The target is a bacterial lipocalin-like domain-containing protein.

Target sequence: MTRLRARLALAAAIGLLGVAATGAAQDVPAVDVQGAWNAESYILSDGTAHRVAGRIFFTGNDWTVLFFVMEGGEAKRGSGEGGSFTLTGDQLLLTHRYHLSAGEAMPGLAASELRMVARGPDDDAPEEPCQVVRGGERLRLNFPSGNAMTFTRSTRR

Starting minibinder sequence: MTEKEEVEKKMDKAMLKWLERMLKALKDGDEEALSENPGGVEKFDEEEMKRKLEAVRARLRKR

Co-folded model of the target and the binder:
């Protein structure tokens, strides 16, 4: 019993220290997401990876993305989204004001009929709590679903 | 409350709303709502989402 409690407390303390270490990691410069990033992969929580073509832009407090989920060089799903965001350390909160999407079912992704949304600045809008990870010229967004999207910095054009 | 704690509470509130919206969509069979966030829901594991919701609620009660 004492060893089981100590092991469970250690696992919880490791988890809490992981959160504290994340807070300590905020002693490094805040993640800089500003600019344009080329979309690379959409990684599902089960490990399935889809190739993605598109870009995400962060300008001031605004974000916009246009991307396509690809299969064999063909765009099977498309999404254009945007709104405002806040970012503190690695805690990214996306407010969704604009959404245009449609696509075919793919492994782990349900078919999506055309959806079009435009919300005014005074309208309530859904918020999506994400985590940002940056390593040099690479950016990763971790979504609340457990999915992730990876990007590389767009240097020109 | 520290700035870090304020952000964590804000993110937990956003996660709560996100989970409640997805769980409602799952219950209602609203596949459009489930696909409206391409970076969001790819699985319809209701029990896992309920566990996440309970964990977020517990964190918010402590704050």
């Amino acid at each position: 019993m004492t060893r089981l409690r100590a092991r469970l407390a250690l696992a919880a303390a490791i988890g809490l220290l992981g959160v504290a270490a994340t807070g300590a990691a905020q002693d490094v410069p805040a993640v800089d997401v500003q600019g344009a990033w080329n979309a690379e992969s959409y990684i599902l929580s089960d490990g399935t990876a889809h190739r993605v073509a598109g870009r995400i832009f962060f300008t001031g407090n605004d974000w916009t993305v246009l991307f396509f989920v690809m299969e064999g060089g063909e765009a099977k799903r498309g999404s254009g989204e945007g709104g405002s965001f806040t970012l503190t350390g690695d805690q990214l909160l996306l407010t969704h004001r604009y959404h245009l999407s449609a696509g075919e079912a793919m492994p782990g992704l349900a078919a999506s009929e055309l959806r079009m949304v435009a919300r005014g600045p005074d309208d309530d809008a859904p918020e999506e709590p994400c985590q940002v990870v940056r390593g040099g010229e690479r950016l990763r967004l971790n979504f609340p679903s457990g999915n992730a999207m990876t990007f590389t910095r767009s240097t020109r054009r | 409350m520290t700035e870090k704690e304020e952000v964590e509470k804000k993110m937990d509130k956003a996660m709560l709303k996100w989970l409640e919206r997805m769980l409602k969509a799952l219950k209602d069979g609203d596949e459009e709502a489930l696909s409206e966030n391409p970076g969001g829901v790819e699985k319809f594991d209701e029990e896992e989402m309920k566990r996440k919701l309970e964990a977020v609620r517990a964190r918010l009660r402590k704050r």

All structures and binding effects described here are computed predictions, not measurements.

The first mutant changes binder Lys10 to Gln and Ala14 to Thr. Its predicted effect is to reduce binding sharply relative to the baseline, here the starting design. In helix 1, Gln10 gives up the lysine's contact with target Leu93, as does neighboring Met11, while Thr14 still meets target Pro129. Uncovering the hydrophobic leucine may explain the loss.

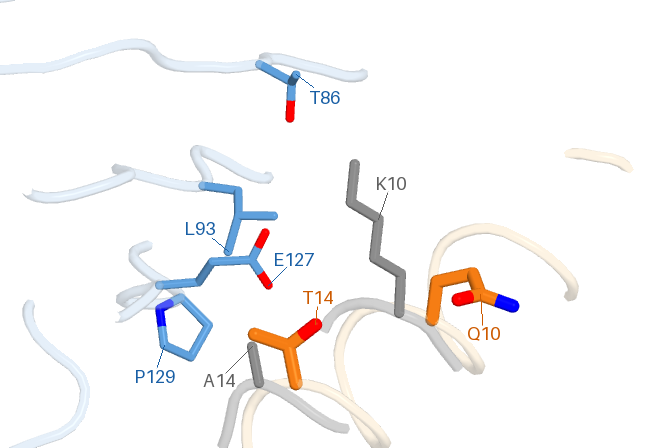
Lys10 to Gln and Ala14 to Thr near target Leu93 and Pro129, with old side chains gray, new ones orange and target residues blue. Dashes in these pictures mark polar contacts in a single prediction; some don't hold up in repeat predictions, and the text doesn't count them.

The mutant combining Ala14 to Gly with Asn37 to Val shows greatly reduced predicted binding. Gly14 hardly reaches target Pro129, and binder Met11 again leaves target Leu93. Position 37, in helix 2, makes only marginal contacts either way. Glycine removes a methyl group and tends to loosen helices, although its share of the loss is not isolated.

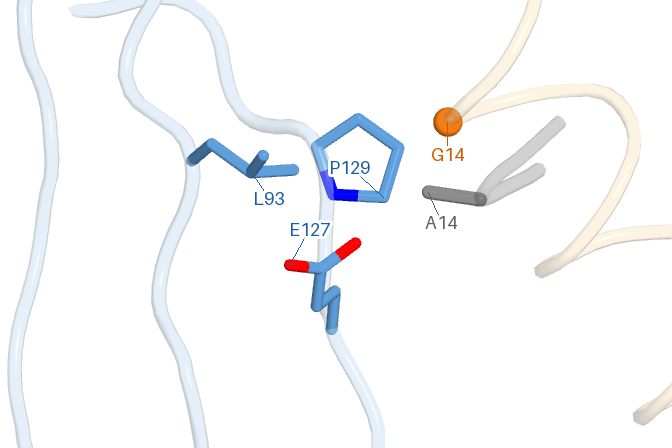
Ala14 to Gly, with target Leu93, Glu127 and Pro129.

With Met15 to Gln and Trp18 to Phe, the binder is expected to bind far less tightly. Both original helix 1 residues span target Pro129 and Pro144, and the tryptophan also reaches target Ser145. In the shifted pose, Gln15 keeps only Pro129 and Phe18 only Pro144, suggesting that these prolines need broad nonpolar cover.

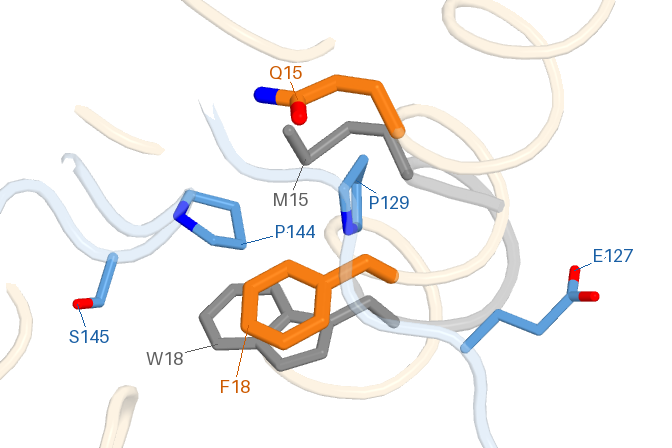
Met15 to Gln and Trp18 to Phe, with target Pro129, Pro144 and Ser145.

Modelled binding by the Lys43 to Gly mutant resembles that of the baseline. This loop lysine has no lasting partner, and glycine merely grazes target Ser45. The binder shifts and gains contacts with target His96 and Glu128, but without net benefit, so the mutation is not kept.

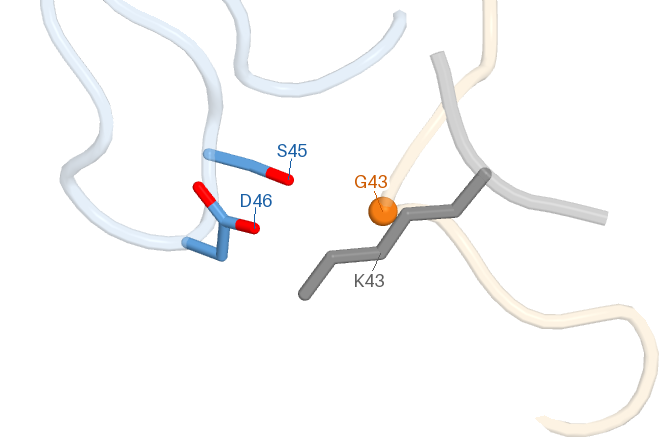
Lys43 to Gly, with target Ser45 and Asp46.

The computed effect of Glu36 to Arg with Lys52 to Met is detrimental. In helix 2, Arg36 makes a backbone hydrogen bond to target His99 but lies against target Arg115, which the glutamate only brushed. Met52, in helix 3, loses faint contacts with target Pro144 and Ser145. Repulsion between the arginines may outweigh the hydrogen bonds gained as the pose moves.

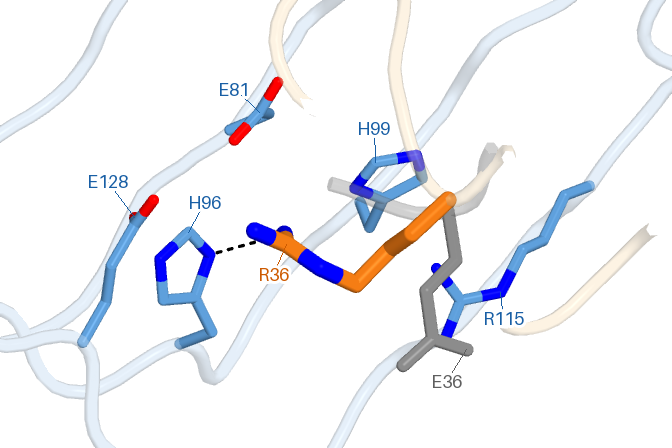
Glu36 to Arg, with target His99 and Arg115.

What Glu32 to Gln and Val41 to Thr do to predicted binding is improve it. Glu32, in helix 2, scarcely met target Arg115, whereas Gln32 rests against both it and Val117. Loop position 41 has no steady partner before or after. Elsewhere, binder Trp18 gains target Glu128, and binder Pro38 gains target His96. Closer packing may be responsible, though neither mutation can be credited alone. Both enter the baseline.

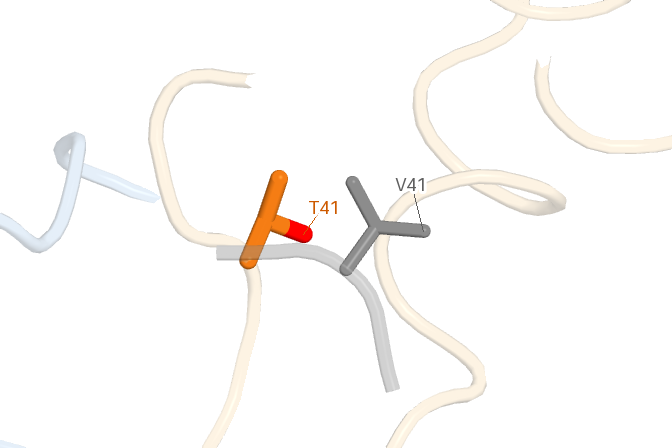
Val41 to Thr, with the old binder laid onto the new pose and no target residue close enough to draw.

The mutant carrying Ala14 to Ser and Met15 to Arg shows reduced binding in the model. Both positions still touch target Pro129, but Arg15 trades contact with target Pro144 for a hydrogen bond to target Gln91. Polar contacts seem a poor exchange for nonpolar cover here.

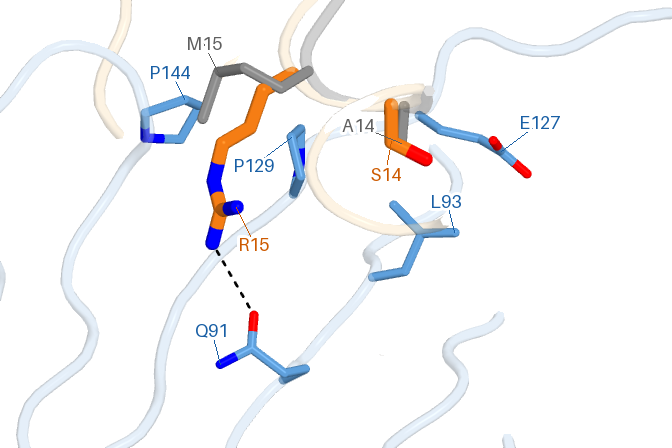
Ala14 to Ser and Met15 to Arg, with target Gln91, Pro129 and Pro144.

With Glu42 to Asp, the binder is expected to bind about as tightly as before. This loop residue exchanges a glancing contact with target Leu109 for a closer one with target Ala110. The shorter side chain keeps its charge and appears tolerated, but the baseline retains glutamate.

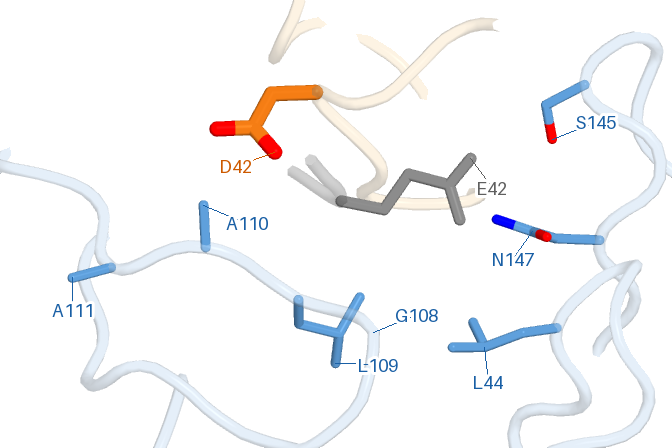
Glu42 to Asp, with target Gly108, Leu109 and Ala110.

Predicted binding by the mutant with Gly40 to Met and Lys43 to Arg trails that of the baseline. Met40 engages target Tyr42 no better than glycine did. Arg43 settles closer against target Gly108, but binder Pro38 loses target Phe143. The loop may need glycine's flexibility at position 40, though the pair does not establish this.

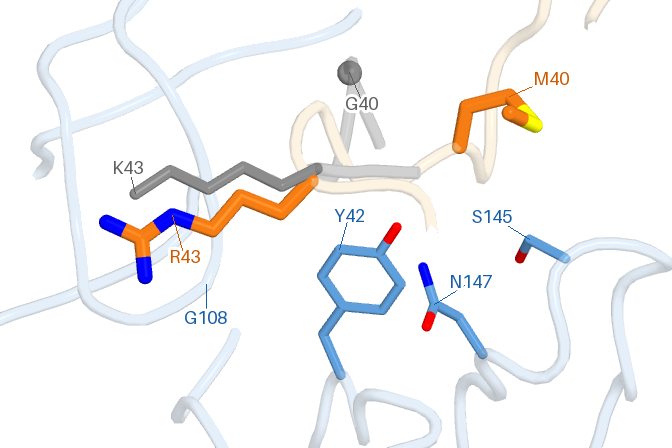
Gly40 to Met and Lys43 to Arg near target Tyr42 and Gly108, with the old binder laid onto the new pose.

The effect of Trp18 to Ala on predicted binding is severely detrimental. The baseline tryptophan lies across target Glu128, Pro129, Pro144 and Ser145, and without it the binder cannot be placed reliably. This single mutation points to the large indole ring as an anchor, consistent with the earlier mutant containing Phe18.

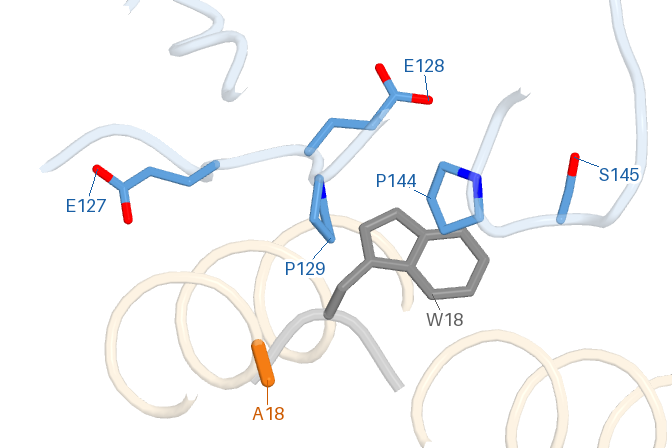
Trp18 to Ala, laid onto the earlier design's pose, with target Glu128, Pro129, Pro144 and Ser145.

What Pro38 to Ala does to modelled binding is improve it. The helix 2 proline touched target Glu81, His96, Glu128 and Phe143 and made a backbone hydrogen bond to target Tyr42, whereas alanine only skims the surface. However, the binder repositions: its Lys10 meets target Leu93, its Glu36 meets target His99, and its Arg21 hydrogen bonds to the backbone of target Glu127. Removing the rigid proline may permit a better overall fit. Ala38 joins the baseline.

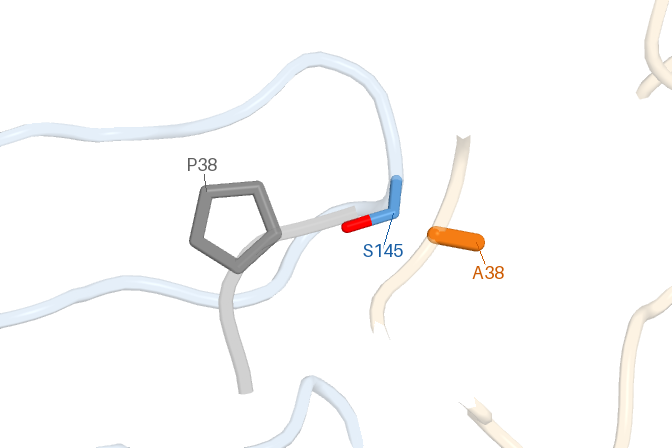
Pro38 to Ala near target Ser145, with the old binder laid onto the new pose.

The mutant with Glu31 to Gln and Phe44 to Val shows essentially unchanged predicted binding. Neither original residue, in helix 2 and the loop respectively, holds the target, and only Gln31 gains a faint contact, with target Ala110. Both positions appear peripheral, and the baseline stands.

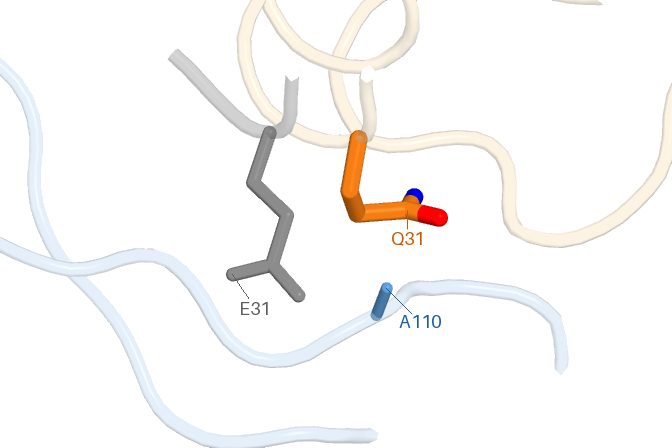
Glu31 to Gln, with target Ala110.

With Met11 to Asn and Glu36 to Gln, the binder is expected to bind less tightly. Asn11 hydrogen bonds to target Gln91 but abandons the methionine's contacts with target Leu93 and Pro129. Gln36 replaces salt bridges to target Arg115 and Arg119 with a hydrogen bond to Arg119 and contact with target Pro126. The pose shifts, and lost nonpolar cover, lost charge pairing or both could explain the decline.

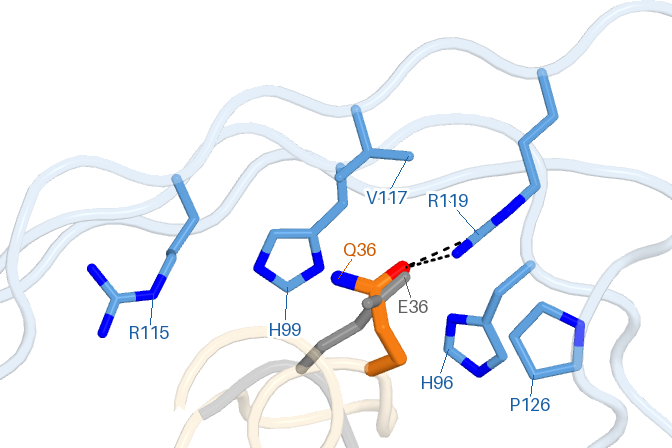
Glu36 to Gln, with target His99, Arg115, Arg119 and Pro126.

Computed binding by the Asn37 to Thr mutant falls behind that of the baseline. Threonine hydrogen bonds to target Glu128, which asparagine hardly reached. Yet the binder moves, its Lys10 leaves target Leu93, and its Arg21 loses target Glu127 and approaches the like charge of target Arg119. The local gain apparently costs more elsewhere.

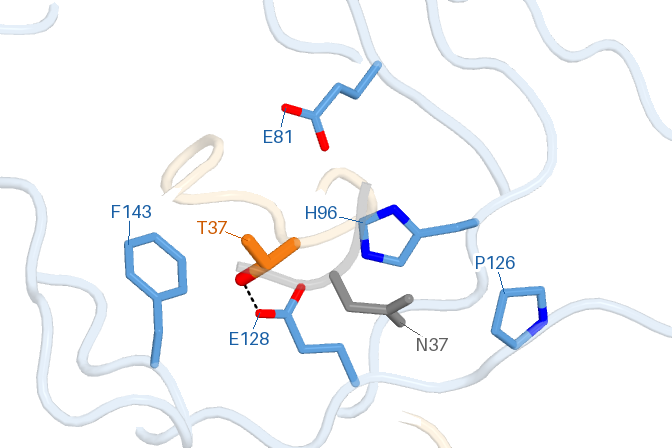
Asn37 to Thr, with target His96, Glu128 and Phe143.

The predicted effect of Leu23 to Ile is neutral. Neither side chain at this helix 1 position maintains contact with the target, which fits the tolerance of a conservative hydrophobic swap. Leucine stays in the baseline.

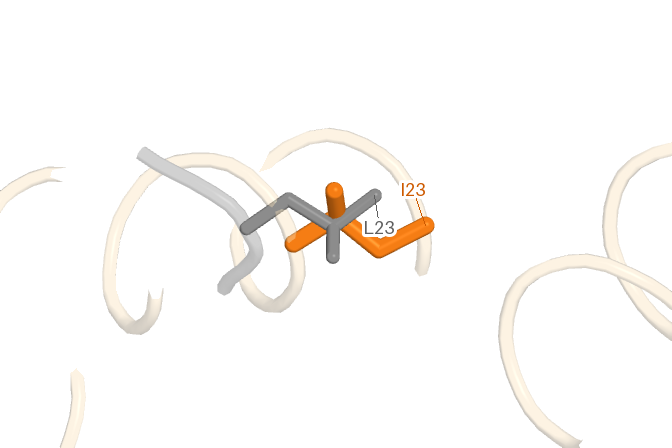
Leu23 to Ile, with no target residue close enough to draw.

Together, Met15 to Leu and Glu31 to Gln do essentially nothing to predicted binding. Leu15 keeps target Pro129 but loses target Pro144, while position 31 remains off the interface. A nonpolar residue at position 15 may therefore suffice without reaching both prolines. Neither mutation is kept.

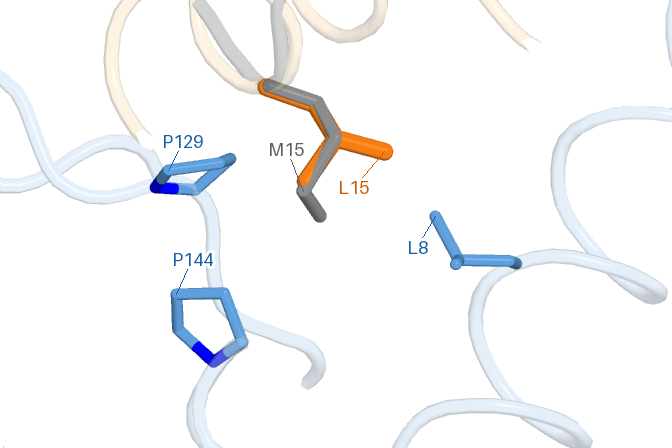
Met15 to Leu near target Pro129 and Pro144, with the old binder laid onto the new pose.

The mutant pairing Met15 to Leu with Glu48 to Asp shows greatly reduced predicted binding. Leu15 again keeps only target Pro129, and position 48, in helix 3, has no steady target contact in either form. Binder Gly39 loses a backbone hydrogen bond to target Arg77, but so did the neutral mutant containing Val44, so the contacts do not explain the drop. Aspartate's weaker tendency to form helices is one possibility.

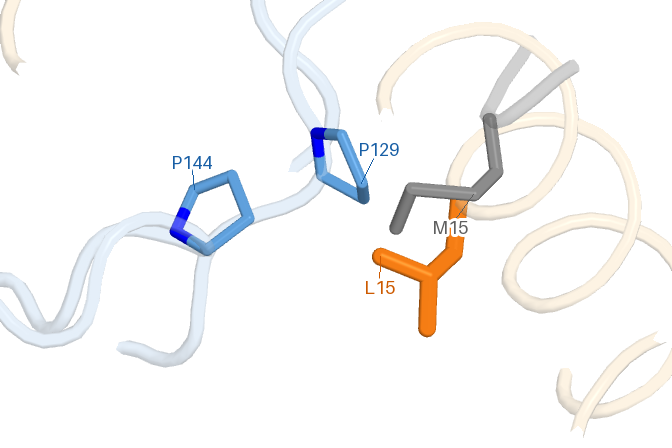
Met15 to Leu, with target Pro129 and Pro144.

The best design carries Glu32 to Gln, Pro38 to Ala and Val41 to Thr. It has a confidently modelled interface and is predicted to bind far better than the starting design.

Final sequence: MTEKEEVEKKMDKAMLKWLERMLKALKDGDEQALSENAGGTEKFDEEEMKRKLEAVRARLRKR

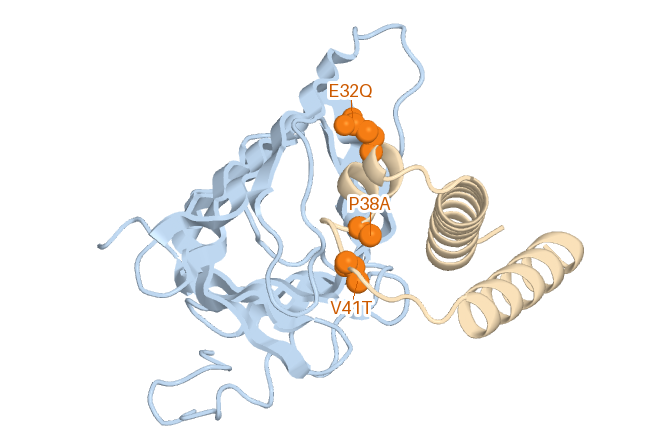
The final complex, with the target pale blue, the binder pale orange and side chains that differ from the start as orange spheres.

Against this target, the predictions favor a largely nonpolar face on helix 1. Binder Trp18 supplies a large ring against target Pro144 and Ser145, while Met11, Ala14 and Met15 cover target Pro129, and Lys10 joins Met11 over target Leu93. In helix 2, they favor acidic Glu36 opposite target Arg115 and Arg119, with Gln32 hydrogen bonding to Arg115, and alanine over proline at position 38. The following loop contributes hydrogen bonds, from the backbones of Gly39, Gly40 and Glu42 to target Arg77, Ala110 and Gly108 respectively, and from Thr41 to target Asn147.

The predictions argue against shrinking binder Trp18 or placing threonine at position 37. With less certainty, because the mutations came in pairs, they also disfavor polar residues at positions 11, 14 and 15, glycine at 14, loss of the negative charge at 36, bulk at 40 and aspartate at 48. A new hydrogen bond is no assurance of better predicted binding when it comes at the expense of the surrounding fit.